Nanobody design against the Leptolyngbya transcriptional antiterminator Rof

The site on Rof, a transcriptional antiterminator from Leptolyngbya, posed a problem of mixed chemistry. Along one helix and the neighboring strands, acidic side chains sat close to nonpolar ones, so a binder had to cover greasy surface without stranding charges that would otherwise be solvated by water. The binder was a 116-residue nanobody (VHH). All structures and outcomes here were computed predictions, and none was tested experimentally.

Target sequence: MQPYQPIRCDLYDELVLLAMRHQSCTIVYQDAAHQKIVLEAQIVDVYSQNKQEFLRLQSGTILRLDTLVQVNQLKFKDGSGDFGNF

Starting nanobody: QVQLVESGGGLVQPGGRLRLSCAASGFTFPISVMQWYRQSPGTERELVAAIVMRGGITDYGDSVKGRFTISRDNAKTTVYLEMNSLKPEDTATYYCSAFVRGRNYWGRGTQVTVSS

Folding the sequences together gives this model.
Amino acid sequence: MQPYQPIRCDLYDELVLLAMRHQSCTIVYQDAAHQKIVLEAQIVDVYSQNKQEFLRLQSGTILRLDTLVQVNQLKFKDGSGDFGNF
Amino acid sequence: QVQLVESGGGLVQPGGRLRLSCAASGFTFPISVMQWYRQSPGTERELVAAIVMRGGITDYGDSVKGRFTISRDNAKTTVYLEMNSLKPEDTATYYCSAFVRGRNYWGRGTQVTVSS
């Protein structure tokens, strides 16, 4: 329910590359209770809708990009602040 | 109808250079990533280089890092692969690909042969 906070454009573009590669990624994101969830999954698309940005996993699961903490070696949050550094 | 047209392949001696081009046309949605893959007989297709068309971020296969460079010209919807310090193991059919809304589209390929 939090307002969407855009991620950095270079991180968005890196996610697009991961989707293109069709390789399983280690994905860490925060749920609504601020608990870190770790999963192994293949990203199949990265897209924008209603001024928000999402990724879709091969399973059909959709994650809003501002919930991401880390994907493989890419850091989206440092763990100390809300949703990314600007 | 969508098209990806590769050009620039050929026969070159070891240590030589080639520049491949791939022109994309007919896509109704923006292309997210353009890519070069290669395949030799009896092997799996492997990623050579990729470029995110919007931001220009690139990715390279380990065997070509430092020798190959991908670039783009968004006005022409075209990507290039500059191949330097070519080795016999670079011999393959090189395929252009465009990633659009979660789907890859493929060109017919161009042959690169590195031999003395």

Residues are numbered sequentially along each chain, not by an antibody scheme. Each variant was made from the best design so far, called the reference, and compared with it.

1. Asn104Ser seemingly lowered the predicted affinity relative to the reference. In the binder's CDR3, Asn104 had formed a hydrogen bond with target His22, whereas the serine variant could not be placed confidently on the target. Serine is also polar but is shorter, and may have been unable to reach the histidine. The starting design remained the reference.

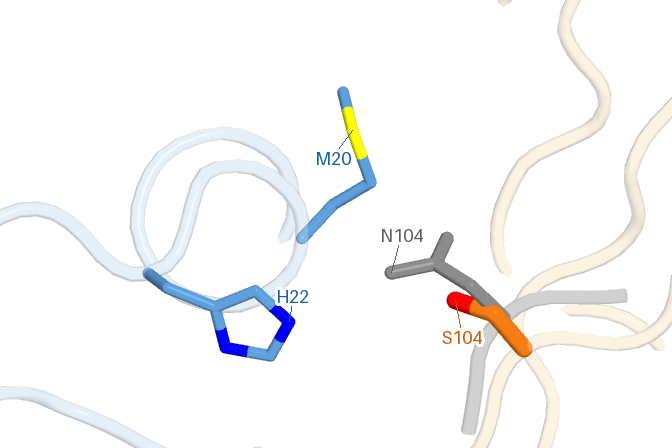
Asn104Ser near target Met20 and His22, with the old side chain in gray, the new one in orange and target residues in blue. Here and below, any dashes link polar atoms that lie close in one sampled model; the text goes by what most predictions agree on, which may be fewer bonds.

2. Introduced into CDR2, Arg54Tyr was a predicted setback for binding. The binder's arginine had rested against target Tyr12 and formed a salt bridge with target Asp13. With tyrosine, no reliable binding pose emerged. A neutral ring probably made a poor substitute for a flexible, positive side chain beside an acidic surface. Arginine was kept.

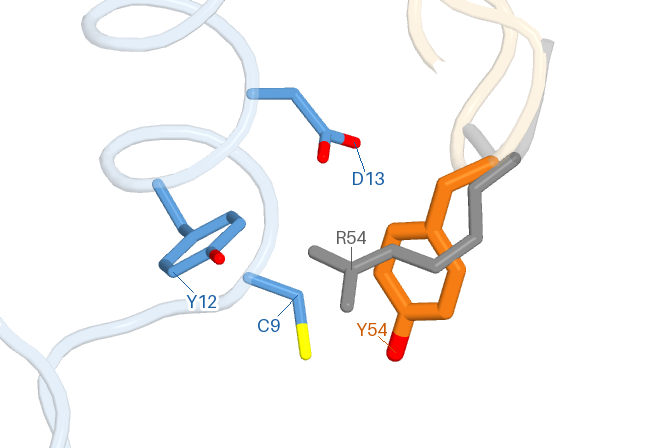
Arg54Tyr, overlaid on the earlier design's pose, with target Cys9, Tyr12 and Asp13.

3. The calculation placed Phe99Gly below the reference. The binder's Phe99, in CDR3, had covered Ala19 and Met20 on the target helix, and the glycine variant had no well-defined position on the target. Removing the ring presumably left this nonpolar patch uncovered and may also have loosened the loop. The replacement was dropped.

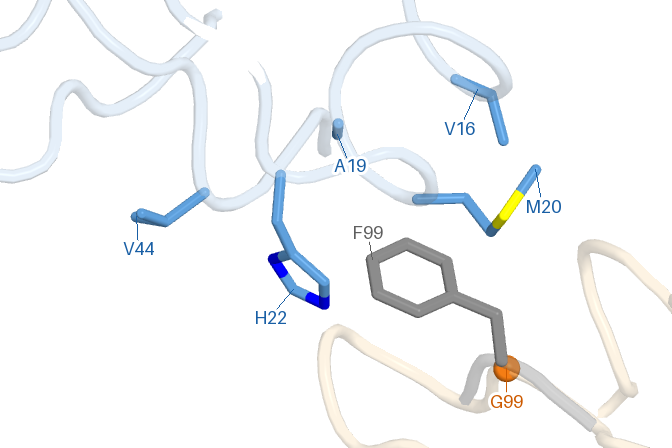
Phe99Gly, superimposed on the earlier pose, with target Val16, Ala19, Met20, His22 and Val44.

4. For Gly55Pro + Asn104His, the prediction was reduced binding. The binder's Gly55, in CDR2, had only grazed target Asp13, while its Asn104 had hydrogen-bonded to target His22. The variant's pose was uncertain. Proline restricts the backbone and lacks an amide hydrogen, and histidine presents its polar atoms differently from asparagine, so either could have been responsible. Neither was retained.

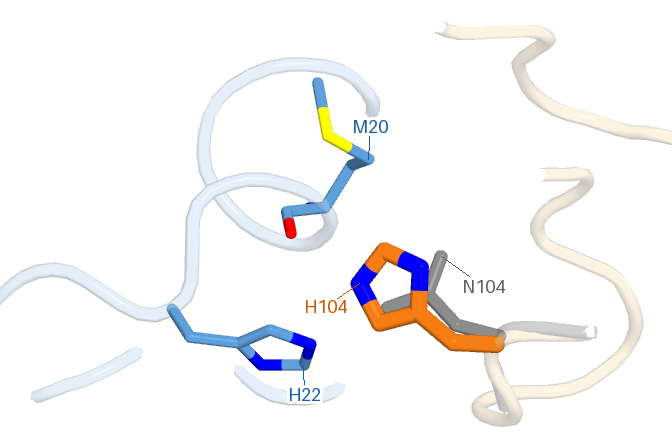
Asn104His, laid onto the earlier pose, with target Met20 and His22.

5. Val52Thr, within CDR2, favored binding in the model. The binder's valine had packed against target Asp13 and Leu17. Threonine kept both contacts and added a hydrogen bond to Asp13. The backbone of binder Gly55 also gained a hydrogen bond to that aspartate, while binder Arg54 lost its salt bridge to it. Threonine has nearly the shape of valine, with a hydroxyl in place of one methyl, which likely suited a spot between a carboxylate and a leucine. This variant became the reference.

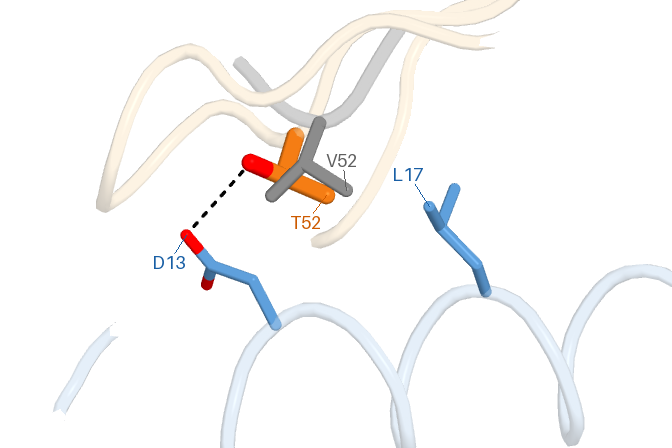
Val52Thr with target Asp13 and Leu17.

6. With Gly55Ser + Phe99Trp, the predicted affinity was far higher than that of the reference. Binder Ser55 preserved the backbone hydrogen bond to target Asp13, added another through its side chain, and packed against target Cys9 and Asp10. Binder Trp99 still covered target Ala19 and Met20 and now reached Val16.

Elsewhere, binder Ser32 met target Val16, binder Arg54 met target Cys9, and binder Arg101 formed a salt bridge with target Asp45, although binder Val33 lost touch with target Leu17. Extra hydrogen bonding and broader nonpolar coverage were both plausible contributors, but their shares could not be separated. Both replacements were carried forward.

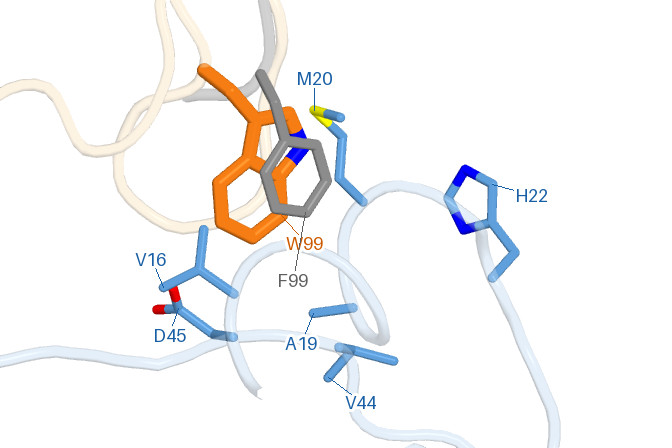
Phe99Trp with target Val16, Ala19, Met20, His22, Val44 and Asp45.

7. Introduced into CDR2, Met53Ala was roughly neutral for predicted binding. Binder residue 53 only brushed target Asp13, whether it was methionine or alanine, which suggested that the long side chain contributed little to the interface. The reference kept its methionine.

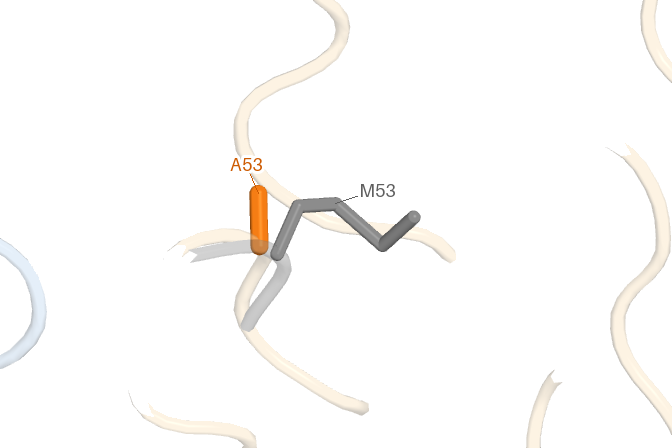
Met53Ala, with no target residue close enough to be drawn.

8. The calculation put Val33Ile + Trp99Tyr above the reference. In the binder's CDR1, Val33 had packed only on target Met20, whereas isoleucine spanned Val16, Leu17 and Met20. Binder Tyr99 held on to target Val16 and Met20 but gave up Ala19, and the backbone of binder Gly102 lost a hydrogen bond to target Asp45. Isoleucine's extra carbon may have filled space against the helix while the smaller ring still gave adequate cover, though neither replacement was tested alone. The pair was adopted into the reference.

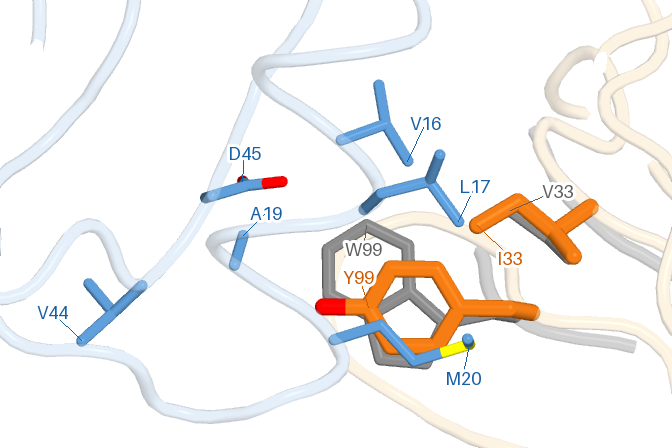
Trp99Tyr and Val33Ile with target Val16, Leu17, Ala19, Met20, Val44 and Asp45.

9. For Arg54Lys + Asp59Glu, both in CDR2, the prediction was essentially unchanged binding. Like the reference's arginine, binder Lys54 packed on target Cys9 and Tyr12, made a backbone hydrogen bond to Asp13 and formed a salt bridge with target Glu53. Binder Glu59 inherited the aspartate's salt bridge to target Arg21. Charge appeared to matter more than exact shape at these positions. The reference stayed as it was.

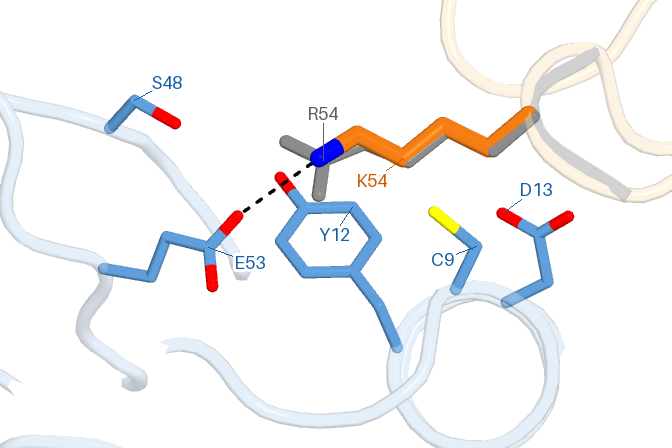
Arg54Lys with target Cys9, Tyr12, Asp13, Ser48 and Glu53.

10. Tyr99Ser + Gly102Glu, within CDR3, strongly disfavored binding in the model. The binder's Tyr99 had lain on target Val16 and Met20, and its Gly102 had lightly touched target Val44 and Asp45. The variant did not settle into a trustworthy pose. Serine removed the aromatic cover and glutamate brought a negative charge near an aspartate, and either could have done the damage. Both were discarded.

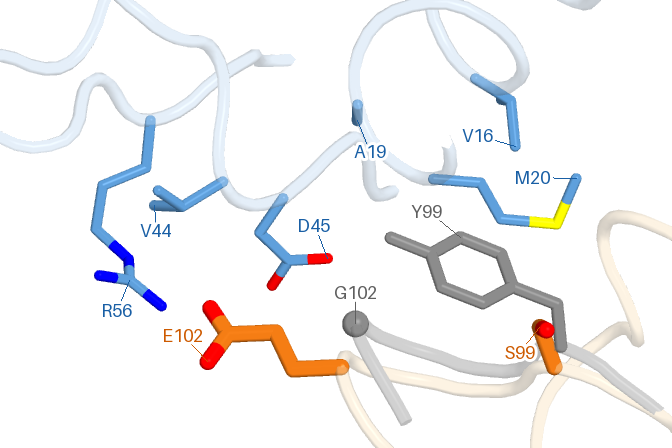
Gly102Glu and Tyr99Ser, overlaid on the earlier pose, with target Val16, Ala19, Met20, Val44, Asp45 and Arg56.

11. With Arg101Asp, the predicted affinity fell far below that of the reference. The binder's CDR3 arginine had packed against Asp45 and Tyr47 on a target strand and formed a salt bridge with Asp45. Aspartate made no lasting contact, and binder Ser32 also lost its contact with target Val16. Reversing the charge probably turned attraction into repulsion, and the shorter side chain offered less surface to the tyrosine. Arginine was retained.

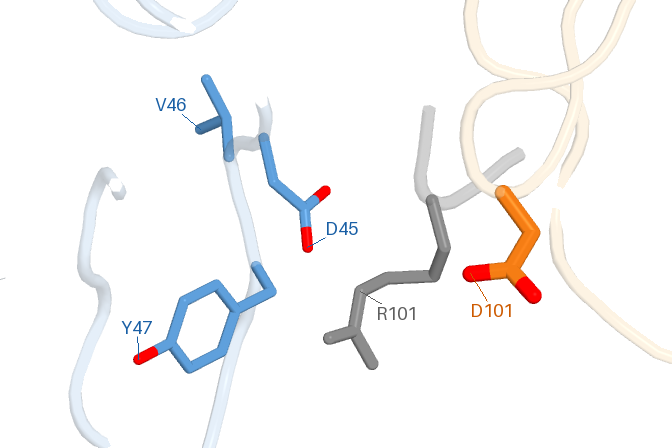
Arg101Asp with target Asp45, Val46 and Tyr47.

12. Introduced into this binder, Arg54Phe was a large predicted setback. The arginine had lain against target Cys9 and Tyr12, with its backbone bonded to Asp13 and its charge paired with Glu53. The phenylalanine variant could not be positioned with confidence. Since tyrosine had also fared poorly and lysine had been tolerated, the position seemed to need a long, positive side chain. The reference was unchanged.

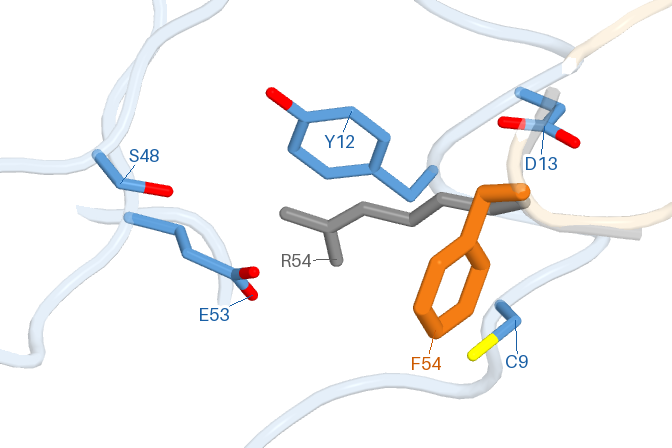
Arg54Phe, superimposed on the earlier pose, with target Cys9, Tyr12, Asp13, Ser48 and Glu53.

13. The calculation placed Ser32Glu + Tyr99Val far below the reference. Binder Ser32, in CDR1, and binder Tyr99 had both packed on target Val16, with the tyrosine also covering Met20. No dependable pose was found for the variant. Glutamate may have forced a charge against nonpolar surface, and valine may have been too short to replace a ring, but the effects were not isolated. Neither was kept.

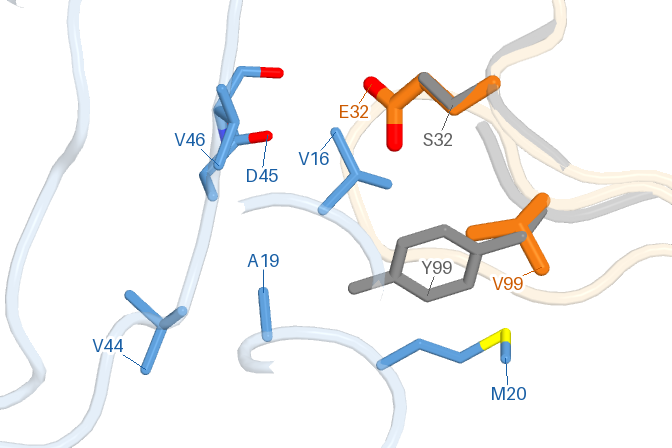
Tyr99Val and Ser32Glu, laid onto the earlier pose, with target Val16, Ala19, Met20, Val44, Asp45 and Val46.

14. For Ser55Asp + Arg101Asn, the prediction was greatly reduced binding. Binder Ser55 had packed on target Cys9 and Asp10 and hydrogen-bonded to Asp13, while binder Arg101 had engaged target Asp45 and Tyr47. The variant's placement was unresolved. Aspartate would set a carboxylate beside the target's own, and asparagine cannot form a salt bridge, so both were plausible causes. The pair was rejected.

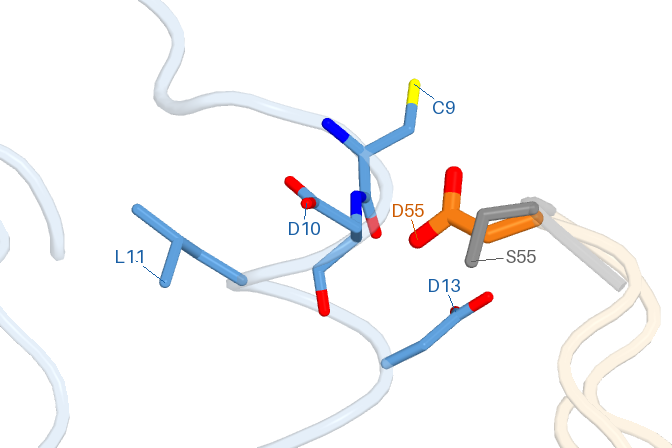
Ser55Asp, overlaid on the earlier pose, with target Cys9, Asp10, Leu11 and Asp13.

15. Ile33Phe + Arg101Ala strongly disfavored predicted binding. Binder Ile33 had fitted against target Val16, Leu17 and Met20, and binder Arg101 had supplied the salt bridge to target Asp45 and the packing on Tyr47. The model gave no convincing complex. Phenylalanine may have crowded the helix, but losing the arginine might have been enough on its own. The reference kept both residues.

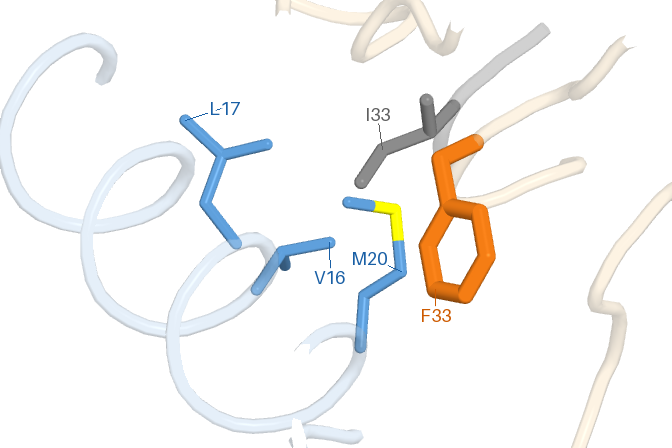
Ile33Phe with target Val16, Leu17 and Met20.

16. With Ser55Met, the predicted affinity was much lower than that of the reference. Like serine, the binder's methionine packed on target Cys9 and Asp10 and made the backbone hydrogen bond to Asp13, but its side chain merely pressed against Asp13 instead of hydrogen-bonding to it. Binder Ile57 gained a contact with target Leu17. The added packing apparently could not offset putting a bulky nonpolar group, in place of a hydroxyl, against a carboxylate. Serine was retained.

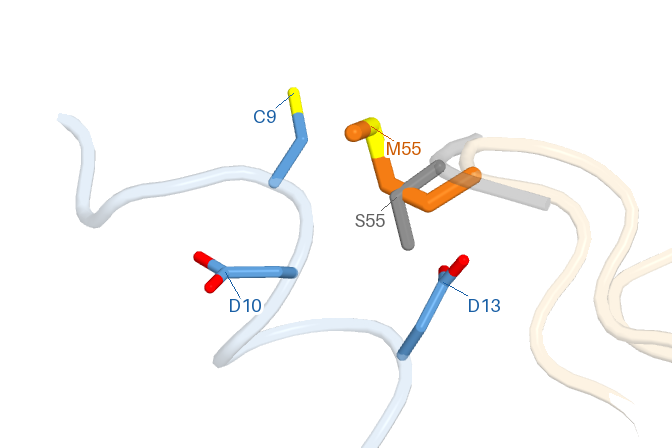
Ser55Met with target Cys9, Asp10 and Asp13.

The best design overall was variant 8, which differed from the start by Val33Ile + Val52Thr + Gly55Ser + Phe99Tyr. It was predicted to bind far better than the starting nanobody, and its interface was modelled with confidence.

Final nanobody: QVQLVESGGGLVQPGGRLRLSCAASGFTFPISIMQWYRQSPGTERELVAAITMRSGITDYGDSVKGRFTISRDNAKTTVYLEMNSLKPEDTATYYCSAYVRGRNYWGRGTQVTVSS

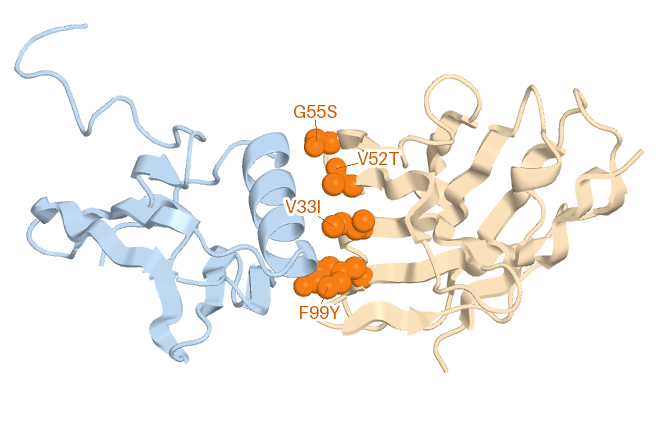
The whole final complex, with the target in pale blue, the binder in pale orange and the side chains that differ from the start as orange spheres.

Taken together, the predictions favored small hydroxyl side chains at binder positions 52 and 55, where threonine and serine hydrogen-bonded to target Asp13. Over the nonpolar patch of target Val16, Leu17 and Met20, they favored an aromatic ring at binder position 99 and a branched aliphatic residue at 33, with isoleucine and tyrosine the best pairing tried. Binder Ser32 and Gln35 added packing on this patch, and binder Ile57 lay against target Asp10 and Glu14.

Around this core, the predictions favored complementary charges: arginine or lysine at binder 54 for target Glu53, arginine at binder 101 for target Asp45, and aspartate or glutamate at binder 59 for target Arg21. Binder position 53 tolerated trimming. Asparagine was preferred at binder 104 in the starting design, although it was not among the final interface contacts.

The clearest things to avoid, as modelled, were an aromatic ring at binder 54, methionine at 55, glycine at 99 and a negative charge at 101. Acidic residues at binder 32, 55 or 102, proline at 55, phenylalanine at 33, serine or valine at 99, and neutral residues at 101 were also suspect, but appeared only in disfavored pairs.